# A minibinder for a polymerase beta nucleotidyltransferase domain

## The target and its site

The target was a polymerase beta nucleotidyltransferase domain-containing protein from Pseudomonadota. Its site centred on an acidic helix and the loop that follows, where exposed leucines lie among carboxylates.

Target sequence: MSEQQPFGLTSDVITKLRAELGRTAHLQRAVVFGSRAKGNYRHGSDIDLALFGSELTDADLLDLEGRIDDLLLPYQVDLCLVDTLESADLLAHIERVGQPLYPAP

Starting binder: SRERRELEERLEKLSLRIFMRKVFFANFGGEEAIKRIKAFKARIENMSAEEAVRYLREHYGGLVPGFEEFLERMRRRRR

Predicted starting complex, target first:
Amino acid sequence: MSEQQPFGLTSDVITKLRAELGRTAHLQRAVVFGSRAKGNYRHGSDIDLALFGSELTDADLLDLEGRIDDLLLPYQVDLCLVDTLESADLLAHIERVGQPLYPAP
Amino acid sequence: SRERRELEERLEKLSLRIFMRKVFFANFGGEEAIKRIKAFKARIENMSAEEAVRYLREHYGGLVPGFEEFLERMRRRRR
């Protein structure tokens, strides 16, 4: 087994997140960014996910957020649609530190 | 549009659920928090967003630090 858990999350949490992402129509891929991608997270840090898919809609995002909330995780999971981001700094951050979550590497 | 308003209503109720999940985990043990989260979700399922906010304020407003600040932030994002 790996000595290091991806993003500081258990395999159970990772598997649950991947399952919900895989049920999302039009989602091409999702990456973790922010502290969990950089490795400087704290206990309870948010899970920041950037979602890729030019056909993703606001309804798709809302459905996914609801399904993730139904997982009853003790973490906040923050989703952003990359195609709607206007911040050059945020896009550069995601490109620089983003690590794949879905599909499984 | 009517479709957009319906999405915003759903988003507001989901935002309340997500916020209260955080609150329940912060204030209770894991098993108890999950019970309260499930009960809260069931309670507001058939409410409008406005009804859900009123319910939350009535039953949790004095017990949840930052509740009014959260509501202000959530309402601002609707615009």

The structures and binding effects described here are computed predictions, however plausible they may seem, and none was measured.

The binder's first helix ran along the target helix, Asp58 to Asp70, and reached the loop beginning at target Leu72. Its second helix also touched target Asp70 and Leu72. Each candidate carried edits to the binder and was compared with the parent, the best design up to that point.

## The acidic helix and adjoining loop

The first candidate had methionine in place of Leu11, glutamate in place of Leu14 and tryptophan in place of Phe25. Predicted affinity decreased sharply, and no reliable pose emerged. Binder Leu14 had rested on target Leu62, Glu65, Gly66 and Asp69, where another carboxylate would plausibly be repelled, although the other edits may have contributed.

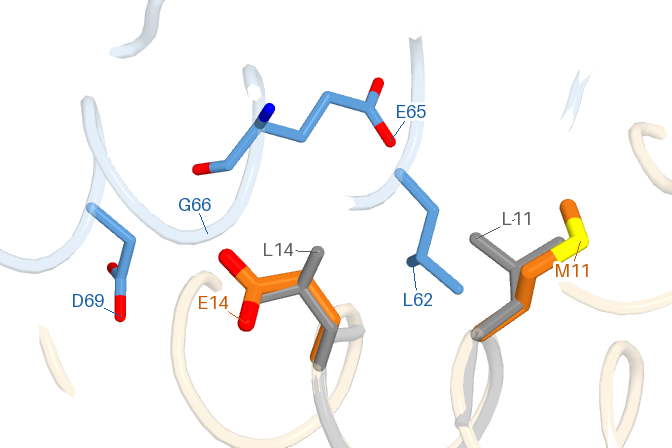
Binder edits Leu14 to glutamate and Leu11 to methionine are overlaid on the parent's pose near target Leu62, Glu65, Gly66 and Asp69, with old side chains gray, new ones orange and target residues blue. Throughout, dashed lines are the polar contacts of just the one model drawn; a bond that most other predictions lack is treated as absent in the text.

With glutamine in place of Arg10, valine in place of Leu14 and methionine in place of Lys41, computed binding went far down. The binder could not be placed with confidence. Its Arg10 and Lys41 had formed salt bridges with target Asp63 and Asp70, respectively, which neutral side chains cannot do, and valine offered less reach than leucine.

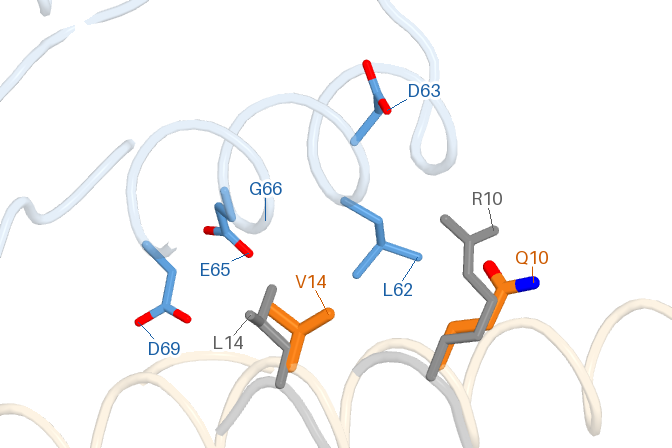
Binder edits Leu14 to valine and Arg10 to glutamine are shown near target Leu62, Asp63, Glu65, Gly66 and Asp69.

Glutamate in place of Leu11, together with asparagine in place of Lys41, was predicted to improve binding, and this candidate became the parent. Binder Glu11 still packed against target Leu62. Asn41 gave up the salt bridge to target Asp70 and only grazed Asp69. These contacts did not explain the gain, but they suggested that the bridge was dispensable.

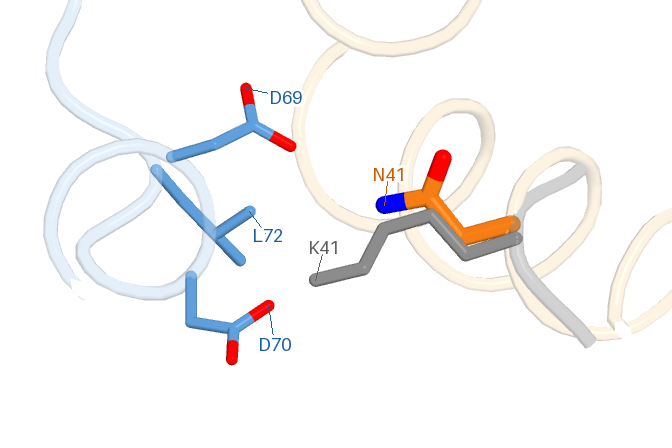
The binder edit Lys41 to asparagine is shown beside target Asp69, Asp70 and Leu72.

A candidate with phenylalanine in place of Leu7, leucine in place of Glu11 and tryptophan in place of Arg21 was predicted to impair binding severely. Binder positions 7 and 11 kept their hold on target Leu62, and Phe7 added Asp58. Arg21 had made a salt bridge to target Asp69 and hydrogen bonds to the backbone of Leu73 and Tyr75. Tryptophan kept the Leu73 bond and lay against Pro74, Tyr75 and Gln76, but lost the other polar links. Binder Ile18 also left target Asp69, and binder Phe25 left target Leu73. Aromatic packing apparently made a poor substitute for arginine's network.

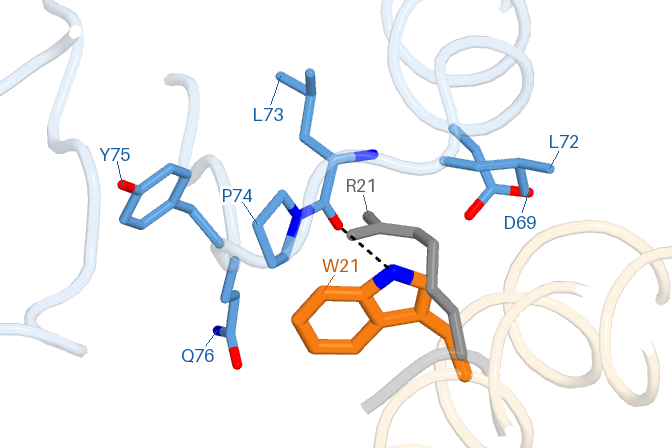
The binder edit Arg21 to tryptophan is shown with target Asp69 and Leu72 through Gln76.

Next came asparagine in place of Arg17, tyrosine in place of Ile18 and glutamine in place of Ile34. The modelled interface deteriorated greatly, leaving no dependable pose. Binder Arg17 had paired with target Asp69 and Asp70, Ile18 had touched Asp69, and Ile34 had covered Leu72. Lost charge, added bulk or a polar group against leucine could each have been responsible.

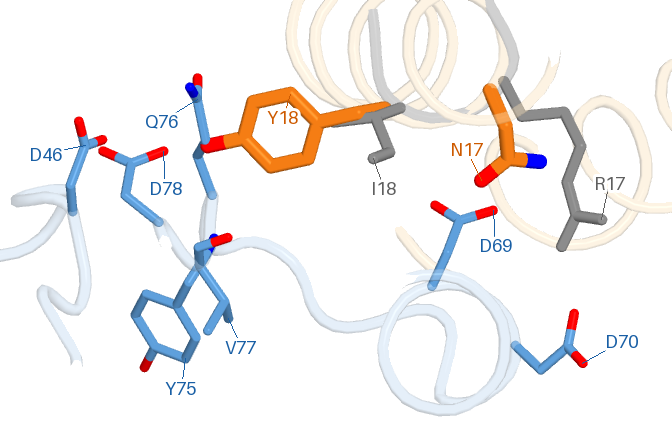
Binder edits Ile18 to tyrosine and Arg17 to asparagine are overlaid on the parent's pose near target Asp46, Asp69, Asp70 and Tyr75 through Asp78.

Methionine in place of Leu7, valine in place of Ile18 and glutamate in place of Arg77 sent computed binding steeply down. The pose was uncertain. Binder Leu7 and Ile18 had packed on target Leu62 and Asp69, respectively, while Arg77 had no stable partner. Its charge reversal might still have mattered near so acidic a surface.

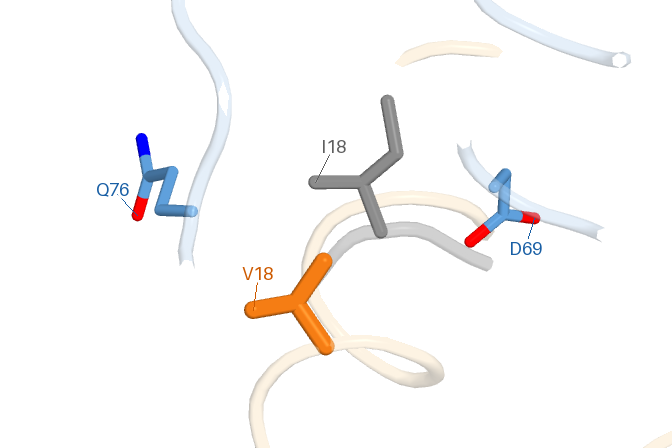
The binder edit Ile18 to valine is shown near target Asp69 and Gln76.

When the binder carried methionine in place of Ile18 and glutamine in place of Arg21, predicted affinity decreased markedly. No trustworthy complex was found. Both positions had met target Asp69. Glutamine can donate hydrogen bonds, but it is shorter than arginine and uncharged, so it probably could not link that carboxylate to the loop backbone.

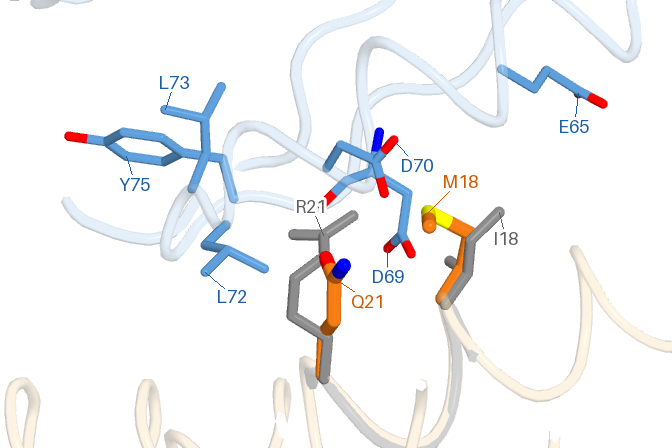
Binder edits Arg21 to glutamine and Ile18 to methionine are overlaid on the parent's pose near target Glu65, Asp69, Asp70, Leu72, Leu73 and Tyr75.

## The helix face from Leu62 to Asp70

Serine in place of Arg10 and methionine in place of Leu14 were predicted to diminish binding. Binder Ser10 merely brushed target Leu62, with the bridge to Asp63 gone, and Met14 kept leucine's contacts except for Asp69. Elsewhere, binder Leu7 left target Leu62 and binder Glu11 came near the like-charged target Asp58. A new contact between binder Ile37 and target Leu72 evidently did not compensate.

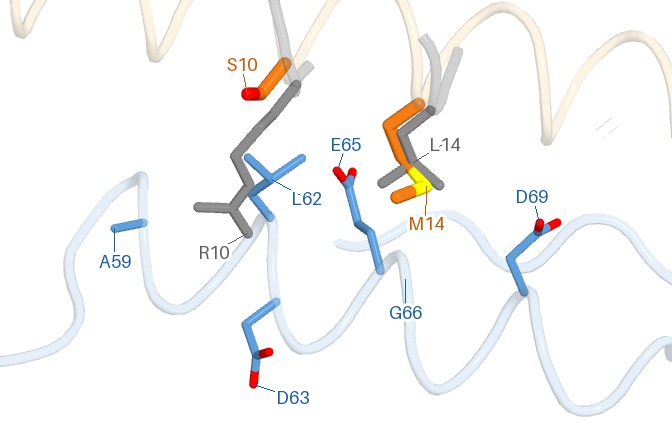
Binder edits Leu14 to methionine and Arg10 to serine are shown with target Ala59, Leu62, Asp63, Glu65, Gly66 and Asp69.

For asparagine in place of Leu14 and valine in place of Ile34, the modelled interface deteriorated badly. No convincing pose remained. Both edits reduced nonpolar surface, at position 14 over target Leu62 and Gly66 and at position 34 over target Leu72, which may have weakened the packing.

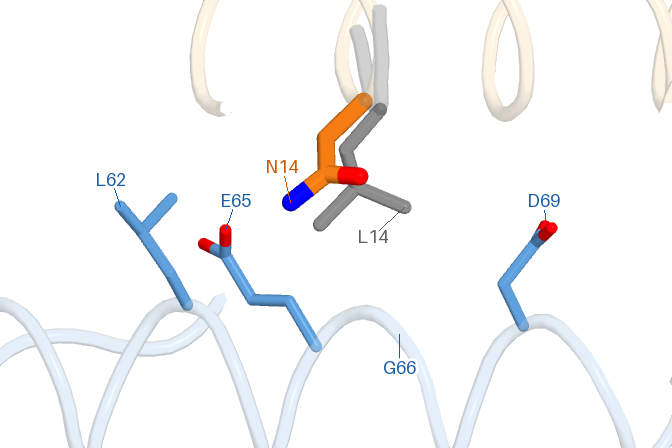
The binder edit Leu14 to asparagine is shown near target Leu62, Glu65, Gly66 and Asp69.

Another candidate combined leucine in place of Glu11, glutamine in place of Arg17 and isoleucine in place of Arg21. Computed binding went down drastically, with no secure placement. Leu11 merely restored the starting residue beside target Leu62. The likelier cause was the removal of the arginines that had paired with target Asp69 and Asp70.

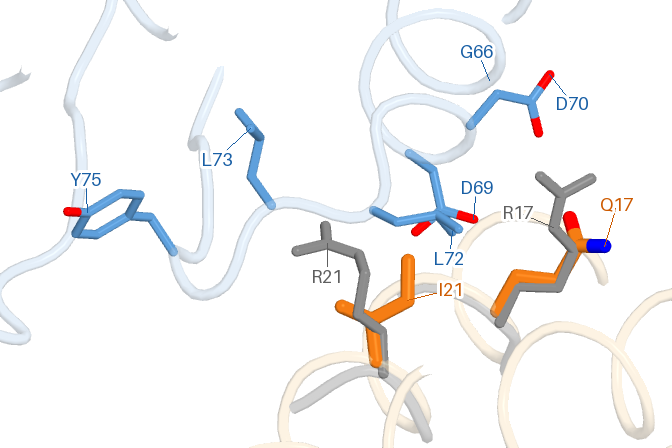
Binder edits Arg21 to isoleucine and Arg17 to glutamine are overlaid on the parent's pose near target Gly66, Asp69, Asp70, Leu72, Leu73 and Tyr75.

With methionine in place of Leu14 and tyrosine in place of Arg77, predicted affinity decreased. Binder position 77 had no lasting target contact before or after. As in the earlier Met14 candidate, methionine missed target Asp69 and binder Leu7 lost target Leu62. The repetition suggested that this flexible side chain seated the helix less well than leucine.

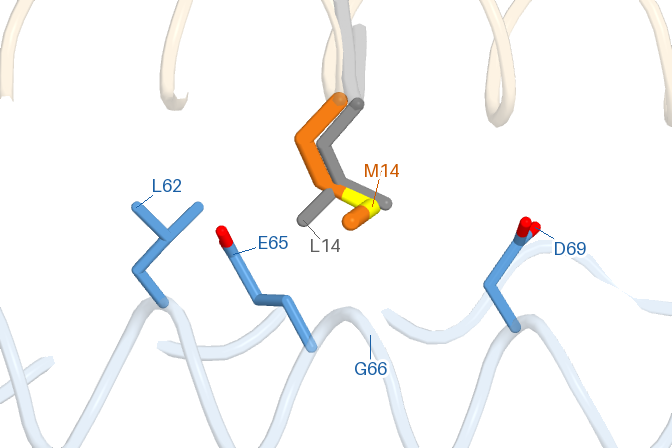
The binder edit Leu14 to methionine is shown against target Leu62, Glu65, Gly66 and Asp69.

## The loop and the flanks of the site

Glutamine in place of Leu7 and leucine in place of Phe25 were predicted to impair binding greatly. The model settled on no clear pose. Binder Leu7 had covered target Leu62, and the Phe25 ring had lain on target Leu72, Leu73 and Pro74. A polar amide at one end and a missing ring at the other may have loosened the helix.

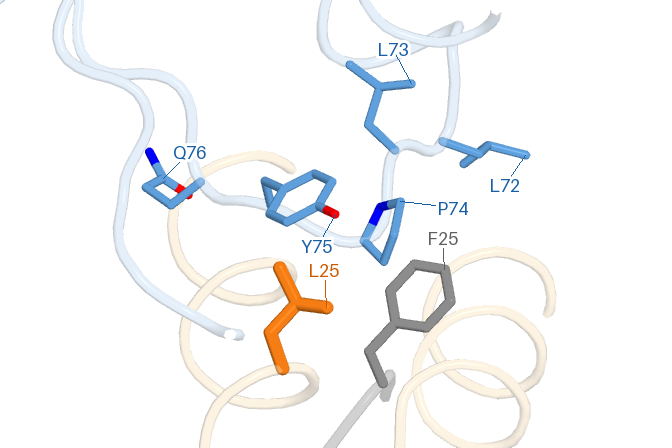
The binder edit Phe25 to leucine is shown beside target Leu72 through Gln76.

Given histidine in place of Phe25 and arginine in place of Met74, the modelled interface improved, and both edits were carried forward. Binder His25 kept ring packing on target Leu73 and Pro74 while adding hydrogen bonds to the backbone of Leu72 and Leu73, which phenylalanine's side chain cannot make. On the binder's fourth helix, position 74 went from no steady contact to a salt bridge with target Glu65. Binder Lys22, Arg77 and Arg78 also reached target Gln76, Asp78 and Leu61, respectively. The broader interface plausibly drew on both edits.

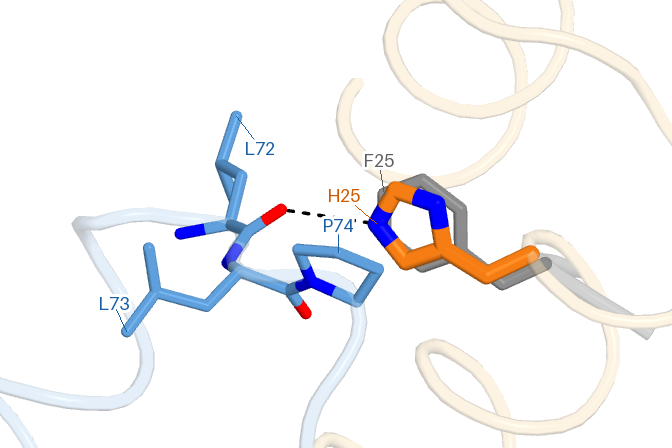
The binder edit Phe25 to histidine is shown against target Leu72, Leu73 and Pro74.

Alanine in place of Leu14, with tyrosine in place of Phe70, was predicted to diminish binding substantially. The pose became unreliable. Alanine could hardly fill the space that binder Leu14 had occupied over target Glu65, Gly66 and Asp69. Tyrosine added a hydroxyl where binder Phe70 had packed on target Gln76, and the effects could not be separated.

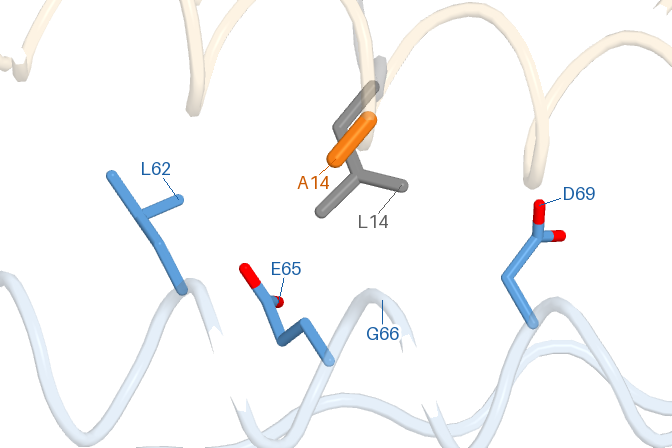
The binder edit Leu14 to alanine is overlaid on the parent's pose near target Leu62, Glu65, Gly66 and Asp69.

Leucine in place of Lys22, threonine in place of Ile37 and lysine in place of Arg77 were together predicted to boost binding, giving a new parent. Binder Leu22 traded a hydrogen bond to target Gln76 for packing on Tyr75 and Gln76. Thr37 settled against target Leu72, which isoleucine had only skimmed. Where arginine had simply leaned on target Asp78, binder Lys77 formed salt bridges with Asp46 and Asp78. Closer loop packing and better charge pairing may both have helped.

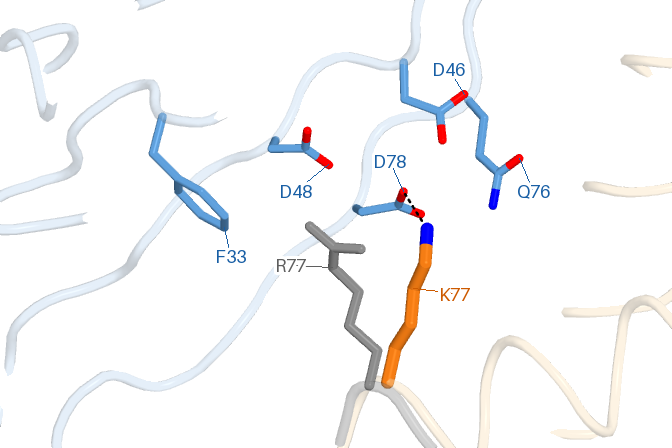
The binder edit Arg77 to lysine is shown near target Phe33, Asp46, Asp48, Gln76 and Asp78.

A candidate bearing leucine in place of Arg17 and glutamate in place of Arg74 saw computed binding go far down. No credible pose survived. Leucine could not reproduce the bridges from binder Arg17 to target Asp69 and Asp70, and glutamate at binder position 74 would be expected to repel target Glu65, arginine's former partner.

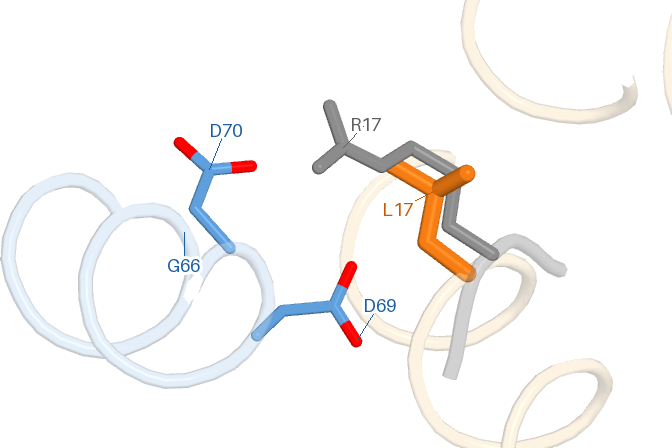
The binder edit Arg17 to leucine is overlaid on the parent's pose near target Gly66, Asp69 and Asp70.

With isoleucine in place of Arg21, phenylalanine in place of Leu22 and valine in place of Ile34, predicted affinity decreased steeply. Binder Val34 still touched target Leu72, and Phe22 added Pro74 to leucine's contacts. Ile21, however, retained only target Leu72, losing the Asp69 bridge and the backbone hydrogen bonds, while binder His25 stopped packing on target Leu73. As with tryptophan, the loss of arginine's polar links seemed the main cost.

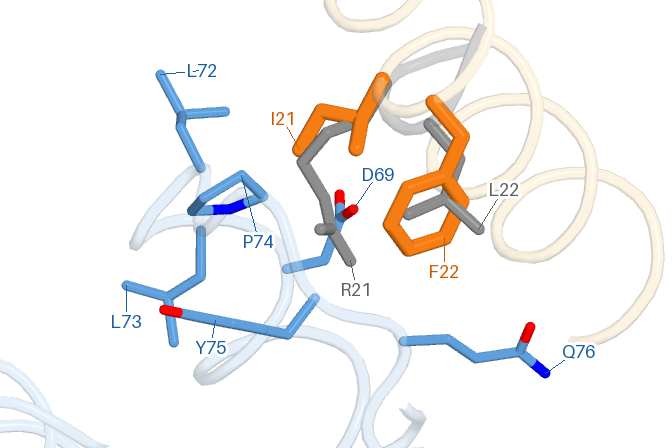
Binder edits Arg21 to isoleucine and Leu22 to phenylalanine are shown with target Asp69 and Leu72 through Gln76.

Arginine in place of Glu11, histidine in place of Leu14 and tyrosine in place of Arg78 left computed binding about level, and the parent was retained. Binder Arg11 still packed on target Leu62. His14 exchanged leucine's contacts for packing on Leu62 and a hydrogen bond to Glu65. Binder Tyr78 abandoned target Leu61 and the Glu65 bridge, instead touching Phe33, Cys80 and Leu90 and hydrogen bonding to Asp48. Binder Lys77 also gained a bridge to target Asp48. Gains and losses may have cancelled.

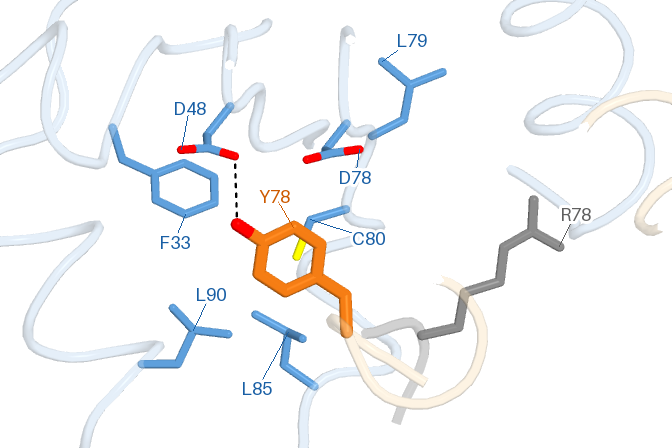
The binder edit Arg78 to tyrosine is shown among target Phe33, Asp48, Asp78, Leu79, Cys80, Leu85 and Leu90.

## The interface as a whole

The best design carried Glu11, Leu22, His25, Thr37, Asn41, Arg74 and Lys77. Its interface was modelled with confidence, and its predicted affinity was far above that of the starting binder.

Final binder: SRERRELEEREEKLSLRIFMRLVFHANFGGEEAIKRTKAFNARIENMSAEEAVRYLREHYGGLVPGFEEFLERRRRKRR

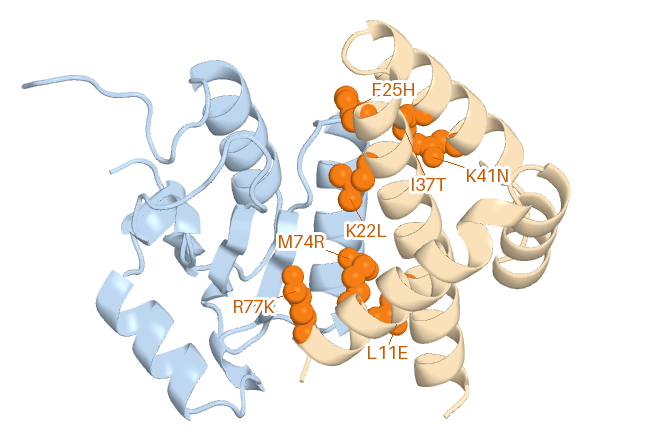
The final complex is shown with the target pale blue, the binder pale orange and side chains that differ from the start as orange spheres.

Because edits always came in groups, the preferences of single positions remained inferences. The predictions favored positive side chains facing the target's carboxylates: binder Arg17 and Arg21 at Asp69, with Arg17 also reaching Asp70, Arg10 at Asp63, Arg74 and Arg78 at Glu65, and Lys77 at Asp46 and Asp78. Along the target loop, they favored backbone hydrogen bonds from binder Arg21 and His25, with packing from Leu22, Ile34 and Thr37.

Against the target helix, the predictions favored leucine at binder positions 7 and 14 and isoleucine at 18, although His14 was tolerated in one combination. Position 11 accepted either charge, and position 41 needed no salt bridge. The changes to avoid were replacing Arg17 or Arg21, putting a smaller side chain or methionine at 14, and introducing glutamate at 14, 74 or 77, close to the target's own negative charges.